The surface that this nanobody covered on the ribonuclease P protein component from Alphaproteobacteria was a patch of β-strands, flanked by loops and helix ends and reaching to the C-terminal tail. It mixed hydrophobic side chains with charged ones. Every structure and binding effect described here was predicted by computation, not measured.

Target sequence: MFSKPVKIKKRPDFLRIAKNGVKEVRSGLVLQALRRETPTESNPEPAIRIGYTASKKIGKAVVRNRAKRRLRALCAELLPVEGIHGFDYVVIARFKTAGAPYQKLFNELQDALRCIKNVAD

Starting nanobody: QVQLVQSGGGLVQAGGSLRLSCAASVRDFNDYAIGWYRQAPGKQRELVADIYGNRFPRYADSGKGRFTISRDNAKNTVYLQMNRLKPEDTAVYYCHAIRATYSSESAWGQGTQVTVSS

The two are predicted to dock like this:
Amino acid sequence: MFSKPVKIKKRPDFLRIAKNGVKEVRSGLVLQALRRETPTESNPEPAIRIGYTASKKIGKAVVRNRAKRRLRALCAELLPVEGIHGFDYVVIARFKTAGAPYQKLFNELQDALRCIKNVAD
Amino acid sequence: QVQLVQSGGGLVQAGGSLRLSCAASVRDFNDYAIGWYRQAPGKQRELVADIYGNRFPRYADSGKGRFTISRDNAKNTVYLQMNRLKPEDTAVYYCHAIRATYSSESAWGQGTQVTVSS
């Protein structure tokens, strides 16, 4: 059952994903991915959850908000077709996120999402 | 249609080890979460372990620390290594595969008996 991705809002969720997830680094973004724990009747497996971060190091609030807006647009396009059910994702803005060509960011995110499937030995 | 062929299982003394194998006849092996459920007499079928890709195993508490799941993508096969087996691990073990993207395609293997004696 594929529903719309649920937004991750709570700091403990971001910290857990950062600590325990896998990471795919690209010039315009970083993708973190973590498979959620085993579902039960009291903790059923939701579809996809997605979070966005941009540290103060990448710029002022207007730059960070632009970067996050671009990442949200990319994920809205890509997660319905590339996302893995049962996963938490965080997409992290980098210095180039606000200004890079959209298609470059799209290709980087698509590649990162696909690399999650094909874990190297 | 996904078909699963299980091998392994049998009778072992407590403290012993067994390795279960599950070969999947699928085109897109990396799109599936594959693993084992078990069912003891009078109990509900429960997840033991499954794996998506090589980096995303999950383990039920009952086997955590004793069981290891792994994947050989070249052979479309998943393995469950069961160490330090206990009589409580006695059950029929069923391989299960479910496609984690695009669809809800799933399948069960035929089942294999694991019996752990004192």
């Amino acid at each position: 059952m594929f529903s719309k991705p649920v937004k991750i809002k709570k700091r403990p969720d971001f910290l857990r994903i950062a600590k325990n997830g896998v990471k795919e680094v690209r010039s315009g973004l970083v993708l973190q991915a973590l498979r959620r724990e085993t579902p039960t009747e009291s903790n059923p497996e939701p579809a996809i959850r997605i979070g966005y971060t941009a540290s103060k190091k990448i710029g002022k609030a207007v730059v960070r908000n632009r970067a996050k807006r671009r990442l949200r647009a990319l994920c809205a396009e890509l997660l319905p077709v590339e996302g893995i059910h049962g996963f938490d994702y965080v997409v992290i803005a980098r210095f180039k996120t606000a200004g890079a060509p959209y298609q470059k960011l799209f290709n980087e995110l698509q590649d990162a999402l696909r690399c999650i499937k094909n874990v190297a030995d | 249609q996904v078909q699963l062929v299980q091998s392994g299982g049998g009778l072992v003394q407590a403290g012993g080890s067994l390795r279960l194998s599950c070969a999947a006849s699928v085109r897109d092996f990396n799109d599936y979460a594959i693993g084992w459920y078990r069912q003891a007499p009078g109990k509900q079928r429960e997840l033991v372990a499954d794996i998506y890709g090589n980096r995303f195993p999950r383990y039920a508490d009952s086997g955590k620390g004793r069981f290891t799941i792994s994947r050989d993508n070249a052979k479309n096969t998943v393995y469950l290594q069961m160490n330090r087996l206990k009589p409580e691990d006695t059950a029929v073990y069923y391989c299960h595969a479910i496609r984690a993207t695009y669809s809800s395609e799933s399948a069960w293997g035929q089942g294999t008996q694991v019996t752990v004696s004192s």

Residues are numbered sequentially along each chain, without an antibody numbering scheme. All mutations were in the nanobody, and each design was compared with the parent sequence, meaning the best one up to that point.

## Design 1: N54L

Asn54, in CDR2, rested against Val119 in the target's tail. With leucine there, the design was neither a better nor a poorer predicted binder, and the parent sequence stayed. Leu54 only grazed Val119, so the extra hydrophobic surface apparently found little to bury.

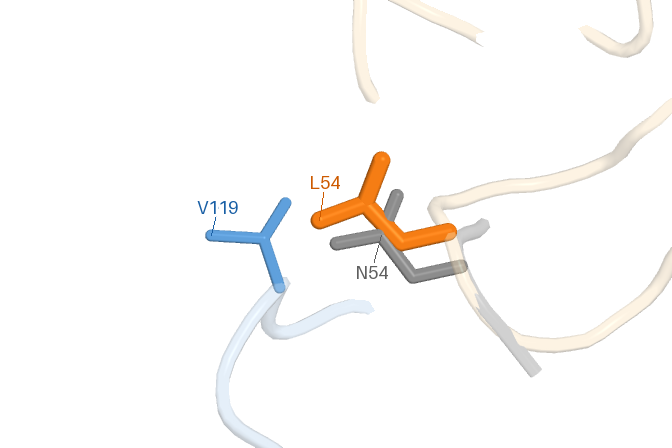
N54L near Val119, with the old side chain in gray, the new one in orange and target residues in blue. Each close-up shows one of several predicted models, with close polar atoms joined by dashes; some don't hold up in repeat predictions, and the text doesn't count them.

## Design 2: F56L + S103K

Phe56 of CDR2 lay among the target's Val22, Arg35, Phe87 and Ile116, while Ser103 of CDR3 brushed its Phe2. This pair made a much poorer predicted binder, with no reliable placement on the target. Leucine may have underfilled the ring's site, though the lysine could also have contributed.

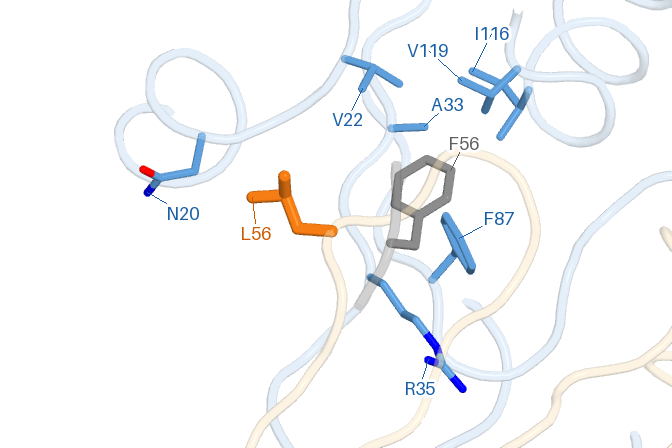
F56L overlaid on the parent's pose, near target Val22, Arg35, Phe87 and Ile116.

## Design 3: F56W + S104R

Phe56, whose backbone also hydrogen-bonded to the target's Arg35, changed along with Ser104, which had no consistent partner. The result was a better predicted binder and became the parent sequence. Trp56 kept the old contacts, reached the target's Leu34 and hydrogen-bonded to the backbone of Ile116, while Arg104 leaned on target His85. An indole offers more surface and an NH donor that phenylalanine lacks, although either mutation could have supplied the gain.

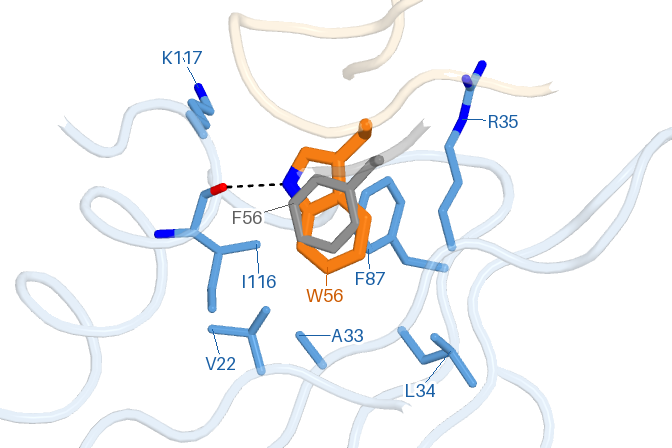
F56W with target Val22, Leu34, Arg35, Phe87 and Ile116.

## Design 4: D31E + G53L

Asp31 of CDR1 formed a salt bridge with the target's Lys117, which Gly53 of CDR2 just reached. The design was a far poorer predicted binder, and its position was uncertain. Glutamate kept the charge but may have been too long, or leucine may have crowded a turn suited to glycine.

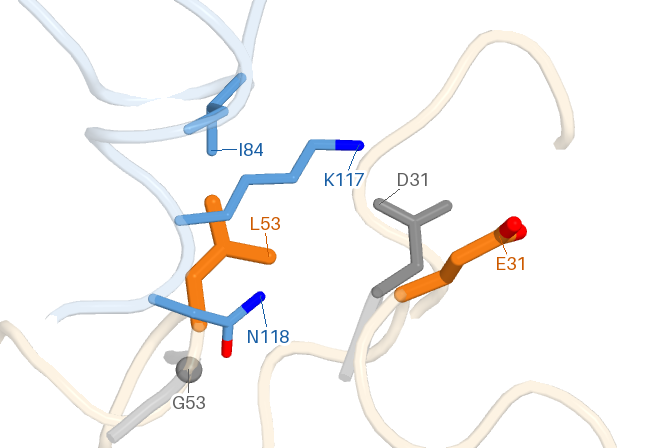
G53L and D31E overlaid on the parent's pose, near target Ile84, Lys117 and Asn118.

## Design 5: W56F + T101G

Trp56, in its hydrophobic site, went back to phenylalanine. Thr101 of CDR3, lightly touching the target's Glu82, Gly83, Ile84 and Lys117, became glycine. A much poorer predicted binder resulted, with no dependable complex. Phe56 had been workable at the start, so a more flexible CDR3 may have compounded the loss of the indole.

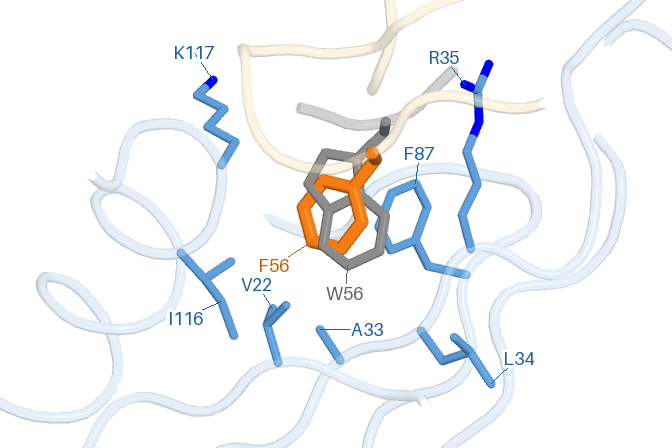
W56F with target Val22, Leu34, Arg35, Phe87 and Ile116.

## Design 6: G53N + N54V

Gly53 sat at the edge of the target's Lys117, and Asn54 skimmed target residues 118 to 120. Replacing both gave a much poorer predicted binder that had no clear docking position. Such light contacts hardly explained this, but glycine and asparagine can adopt turn conformations that β-branched valine resists.

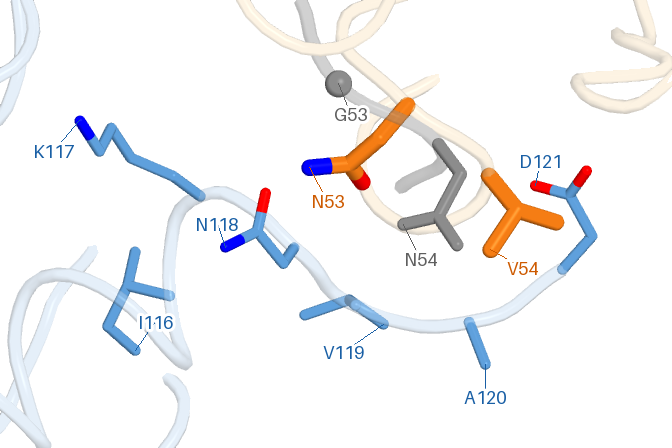
G53N and N54V beside the target's tail, from Ile116 to Asp121.

## Design 7: R58Y

Arg58 of CDR2 lay against the target's Arg35, Glu37 and Thr38, putting two positive charges close together. Tyrosine made the nanobody a far poorer predicted binder, without a trustworthy pose. Any relief of repulsion was apparently outweighed, perhaps because arginine's flexible reach and proximity to Glu37 suited this polar loop better than a rigid ring.

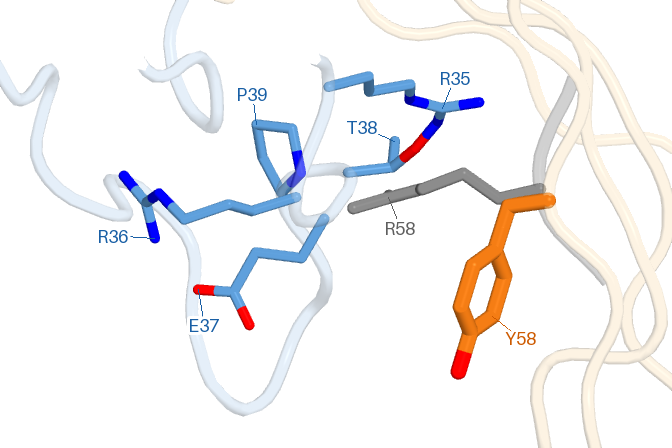
R58Y beside target Arg35, Glu37 and Thr38.

## Design 8: A33S + Y102R

Ala33 of CDR1 made slight contact with the target's Arg35, as Tyr102 of CDR3 did with its Pro80. The design was about as good a predicted binder as the parent sequence, which was retained. Ser33 hydrogen-bonded to Arg35, Arg102 met target Val81, and the binder's Thr101 settled against target Ile84. The new contacts may only have repaid the cost of removing water from polar groups.

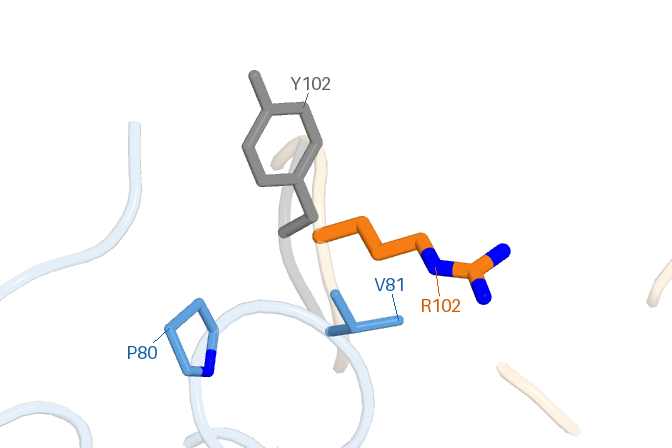
Y102R near target Pro80 and Val81.

## Design 9: D31S + W56F + R104S

Asp31 paired with the target's Lys117, Trp56 filled the site beside Phe87, and Arg104 touched His85. Changing all three produced a much poorer predicted binder that could not be placed reliably. This was the starting sequence plus D31S, and the start did have a defined pose, which suggested that the salt bridge mattered.

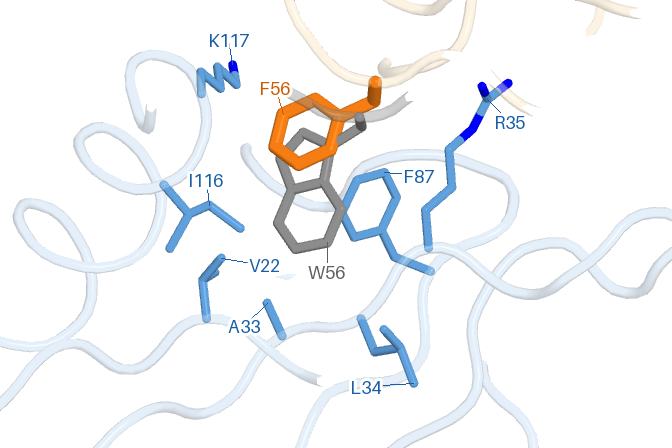
W56F amid target Val22, Arg35, Phe87 and Ile116.

## Design 10: W56Y + R58W

Trp56 and Arg58 both contacted the target's Arg35, with Trp56 also bonding to the Ile116 backbone. This design was a far poorer predicted binder, with no settled pose. A ring at position 58 had already been costly alone, so tyrosine's own effect at 56 remained unclear.

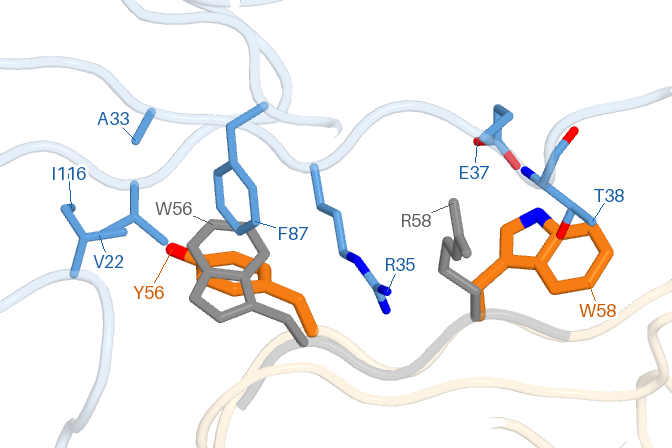
W56Y and R58W overlaid on the parent's pose, near target Arg35, Glu37, Phe87 and Ile116.

## Design 11: N30S + I51W + N54F

Asn30 of CDR1 and Asn54 grazed the target's tail, and Ile51 of CDR2 grazed its Arg35. The trio yielded a much poorer predicted binder and no credible complex. Position 51 usually points into a nanobody's core, where tryptophan might distort CDR2, but the mutations were not separated.

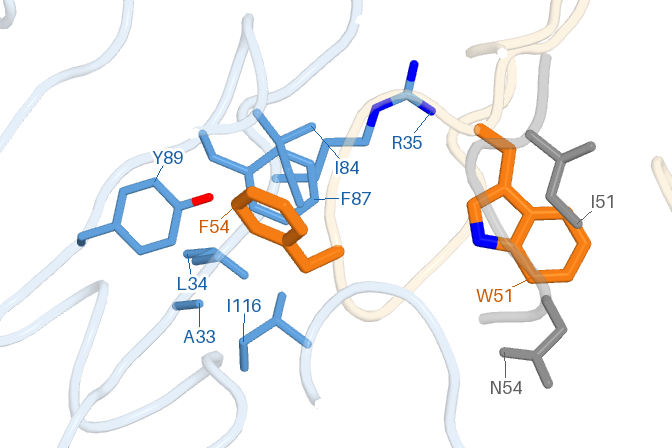
N54F and I51W overlaid on the parent's pose, near target Arg35, Phe87 and Ile116.

## Design 12: A100L

Ala100 of CDR3 made a backbone-to-backbone hydrogen bond with the target's His85. Leucine gave a better predicted binder, which became the parent sequence. Leu100 kept the bond and added contact with target Ile84, plausibly burying hydrophobic surface beside an existing anchor. Farther away, the binder's Asn54 closed on Val119, its Arg55 formed a salt bridge with Glu24, and its Arg58 bonded to the Arg36 backbone.

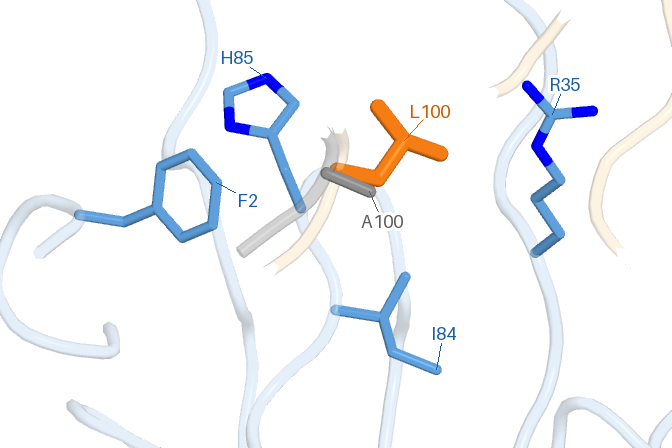
A100L with target Phe2, Arg35, Ile84 and His85.

## Design 13: A33W

The binder's Ala33 only just met the target's Arg35. With tryptophan in its place, the design was a much poorer predicted binder. Trp33 contacted target Arg35, Thr38, Pro39 and Phe87, but the nanobody shifted. Despite new hydrogen bonds to target Thr38 and Glu41, it lost the salt bridge to Lys117 and the contact between its Tyr52 and Phe87. The ring seemed to pry open a space that had accommodated alanine or serine.

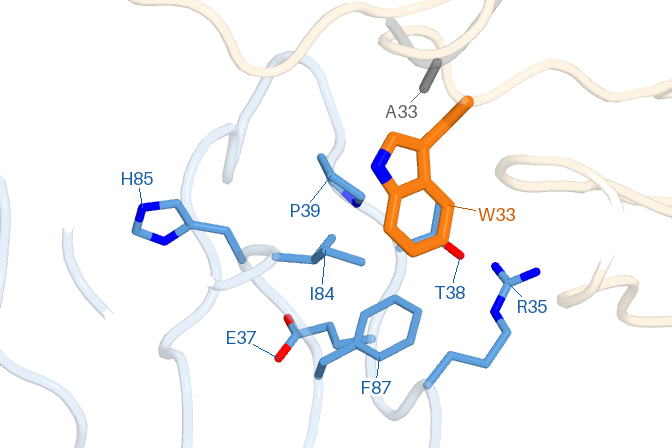
A33W near target Arg35, Thr38, Pro39 and Phe87.

## Design 14: I98Y + L100A + R104G

In CDR3, Ile98 had no regular partner, Leu100 touched the target's Ile84, and Arg104 now met its Phe2 and hydrogen-bonded to its His85. The outcome was a poorer predicted binder. Tyr98 reached target Asn43 and Pro46, but the pose moved and the side-chain contacts from 100 and 104 vanished, as did the salt bridge to Glu24. Undoing A100L probably explained part of the decline.

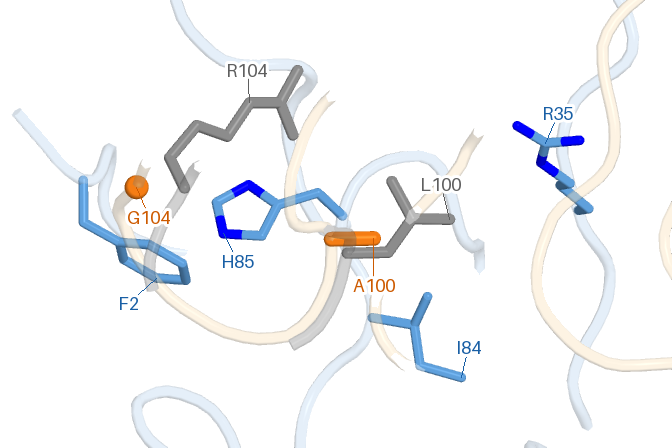
L100A and R104G near target Phe2, Ile84 and His85.

## Design 15: R55Q + L100V

Arg55 of CDR2 paired with the target's Glu24 and touched its Asn118, while Leu100 covered its Ile84. These mutations made a far poorer predicted binder. Val100 still met Ile84 and His85, but Gln55 traded the salt bridge for contact with target Val119. Trp56 lost hold of target Ile116, and Arg58 lost its bond to Arg36. The damage centred on CDR2, hinting at R55Q without isolating it.

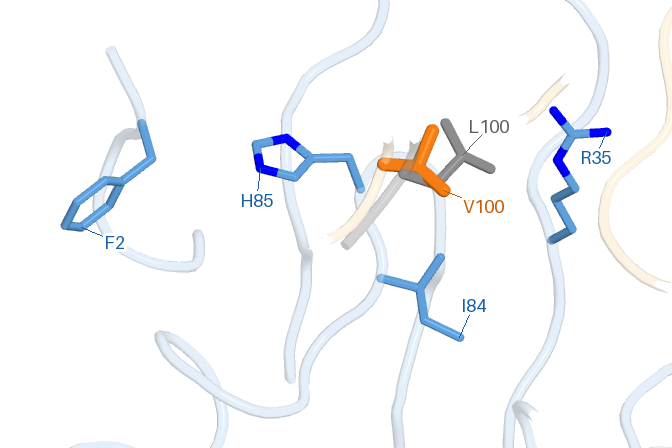
L100V with target Ile84 and His85.

## Design 16: T101I + Y102H

Thr101 rested on the target's Ile84, and Tyr102 skimmed its Met1, Phe2 and Val81. The pair produced a better predicted binder and was carried forward. Ile101 lay against target Glu82 and Gly83, His102 hydrogen-bonded to the Val81 backbone, and Leu100 gained another bond to His85. Together they seemed to seat CDR3 more closely along this stretch.

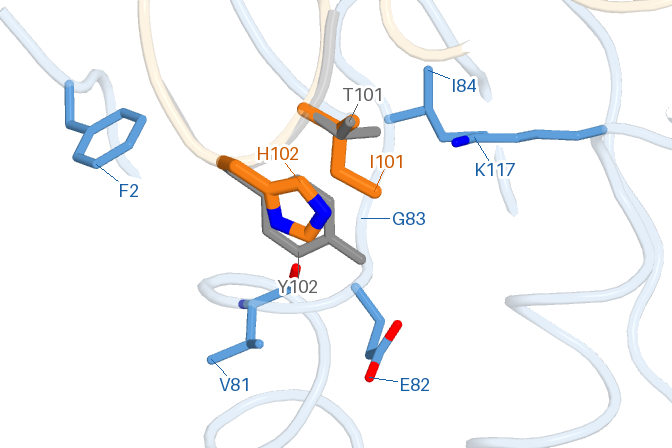
T101I and Y102H beside target Val81, Glu82, Gly83 and Ile84.

## Design 17: Y52L + R55H + R58Q

Tyr52 of CDR2 touched the target's Arg35, Ile84, Phe87 and Lys117. Arg55 lay along the tail, and Arg58 hydrogen-bonded to target Arg36 and Thr38. Substituting all three left a much poorer predicted binder. Leu52 no longer reached Ile84 or Lys117, His55 merely brushed target Asp121, and Gln58 lost both bonds. Shorter side chains apparently gave up more than some new CDR3 contacts could restore.

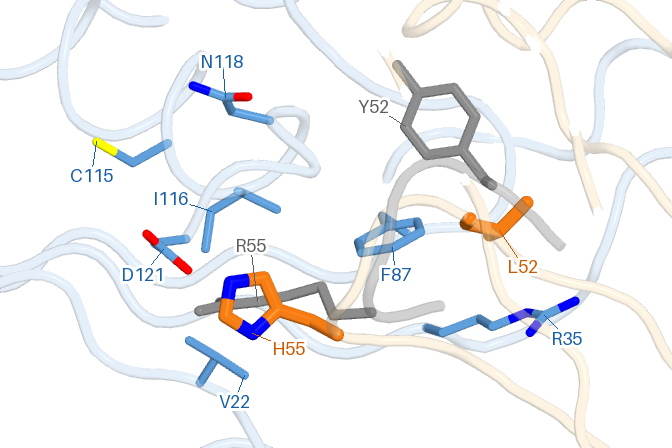
R55H and Y52L near target Arg35, Phe87, Asn118 and Asp121.

## Design 18: N30D + Y52F + S103G

Asn30 touched the target's Val119, Tyr52 spanned its Arg35, Ile84, Phe87 and Lys117, and Ser103 had no lasting contact. This combination was a better predicted binder and became the parent sequence. Asp30 lay against Lys117, where negative charge should be welcome. Phe52 kept its partners, suggesting the hydroxyl was dispensable, and Gly103 stayed clear. The binder's Asn54 gained a hydrogen bond to Asn118, and its Ile101 reached Ile84. No single mutation could be credited.

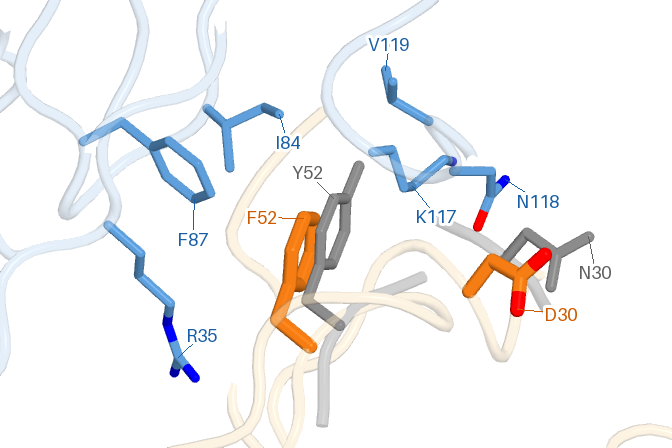
Y52F and N30D with target Arg35, Ile84, Phe87 and Lys117.

## Design 19: W56Q + L100W + H102F

Trp56 occupied the site by the target's Phe87, Leu100 lay on its Ile84 and His85, and His102 bonded to its Val81 backbone. The design was a far poorer predicted binder, lacking any convincing pose. Glutamine would bury little hydrophobic surface, tryptophan might crowd position 100, and phenylalanine could not form histidine's hydrogen bond. Any of these might have been responsible.

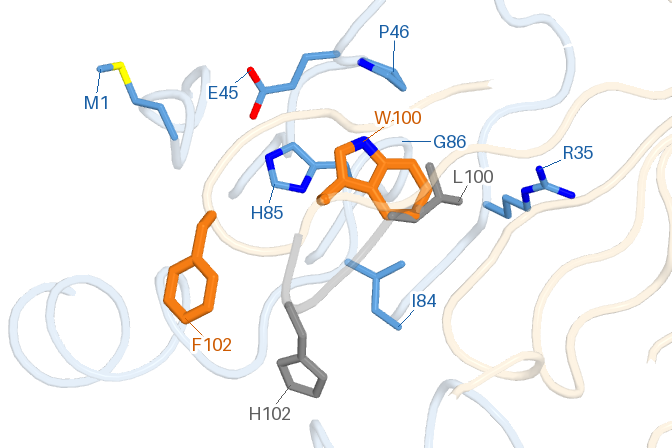
L100W and H102F overlaid on the parent's pose, near target Met1, Ile84 and His85.

## What this target wants

Design 18 was the best overall, a much better predicted binder than the start, with a confidently modelled interface. It carried N30D, Y52F, F56W, A100L, T101I, Y102H, S103G and S104R.

Final sequence: QVQLVQSGGGLVQAGGSLRLSCAASVRDFDDYAIGWYRQAPGKQRELVADIFGNRWPRYADSGKGRFTISRDNAKNTVYLQMNRLKPEDTAVYYCHAIRLIHGRESAWGQGTQVTVSS

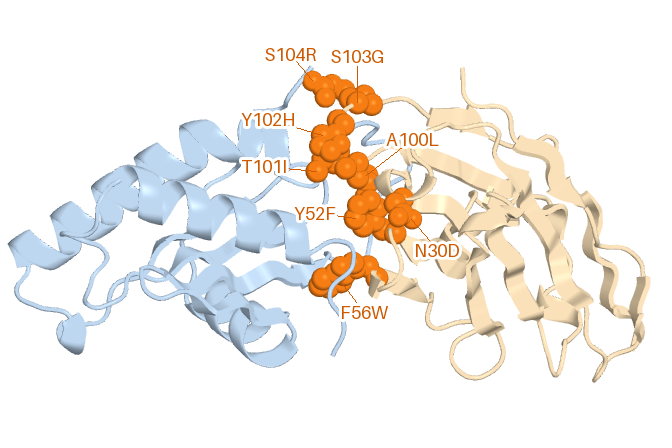
The final complex, with the target in pale blue, the binder in pale orange and side chains that differ from the start as orange spheres.

The predictions favored aromatic residues in CDR2: tryptophan at 56 among the target's Val22, Leu34, Phe87 and Ile116, and phenylalanine or tyrosine at 52. In CDR3 they favored leucine at 100 and isoleucine at 101 over target Ile84, histidine at 102 to bond with the Val81 backbone, and arginine at 104. Of these, only Leu100 was tested alone.

Around that core, the preferred design placed aspartates at 30 and 31 by the target's Lys117, kept the never-mutated Asp50 paired with its Arg35, and retained arginines at 55 and 58. The predictions argued against bulk at 33 and a ring at 58. Less directly, they argued against replacing Gly53, enlarging Ile51 or shrinking residue 56. New contacts did not help when they came at the expense of the established pose.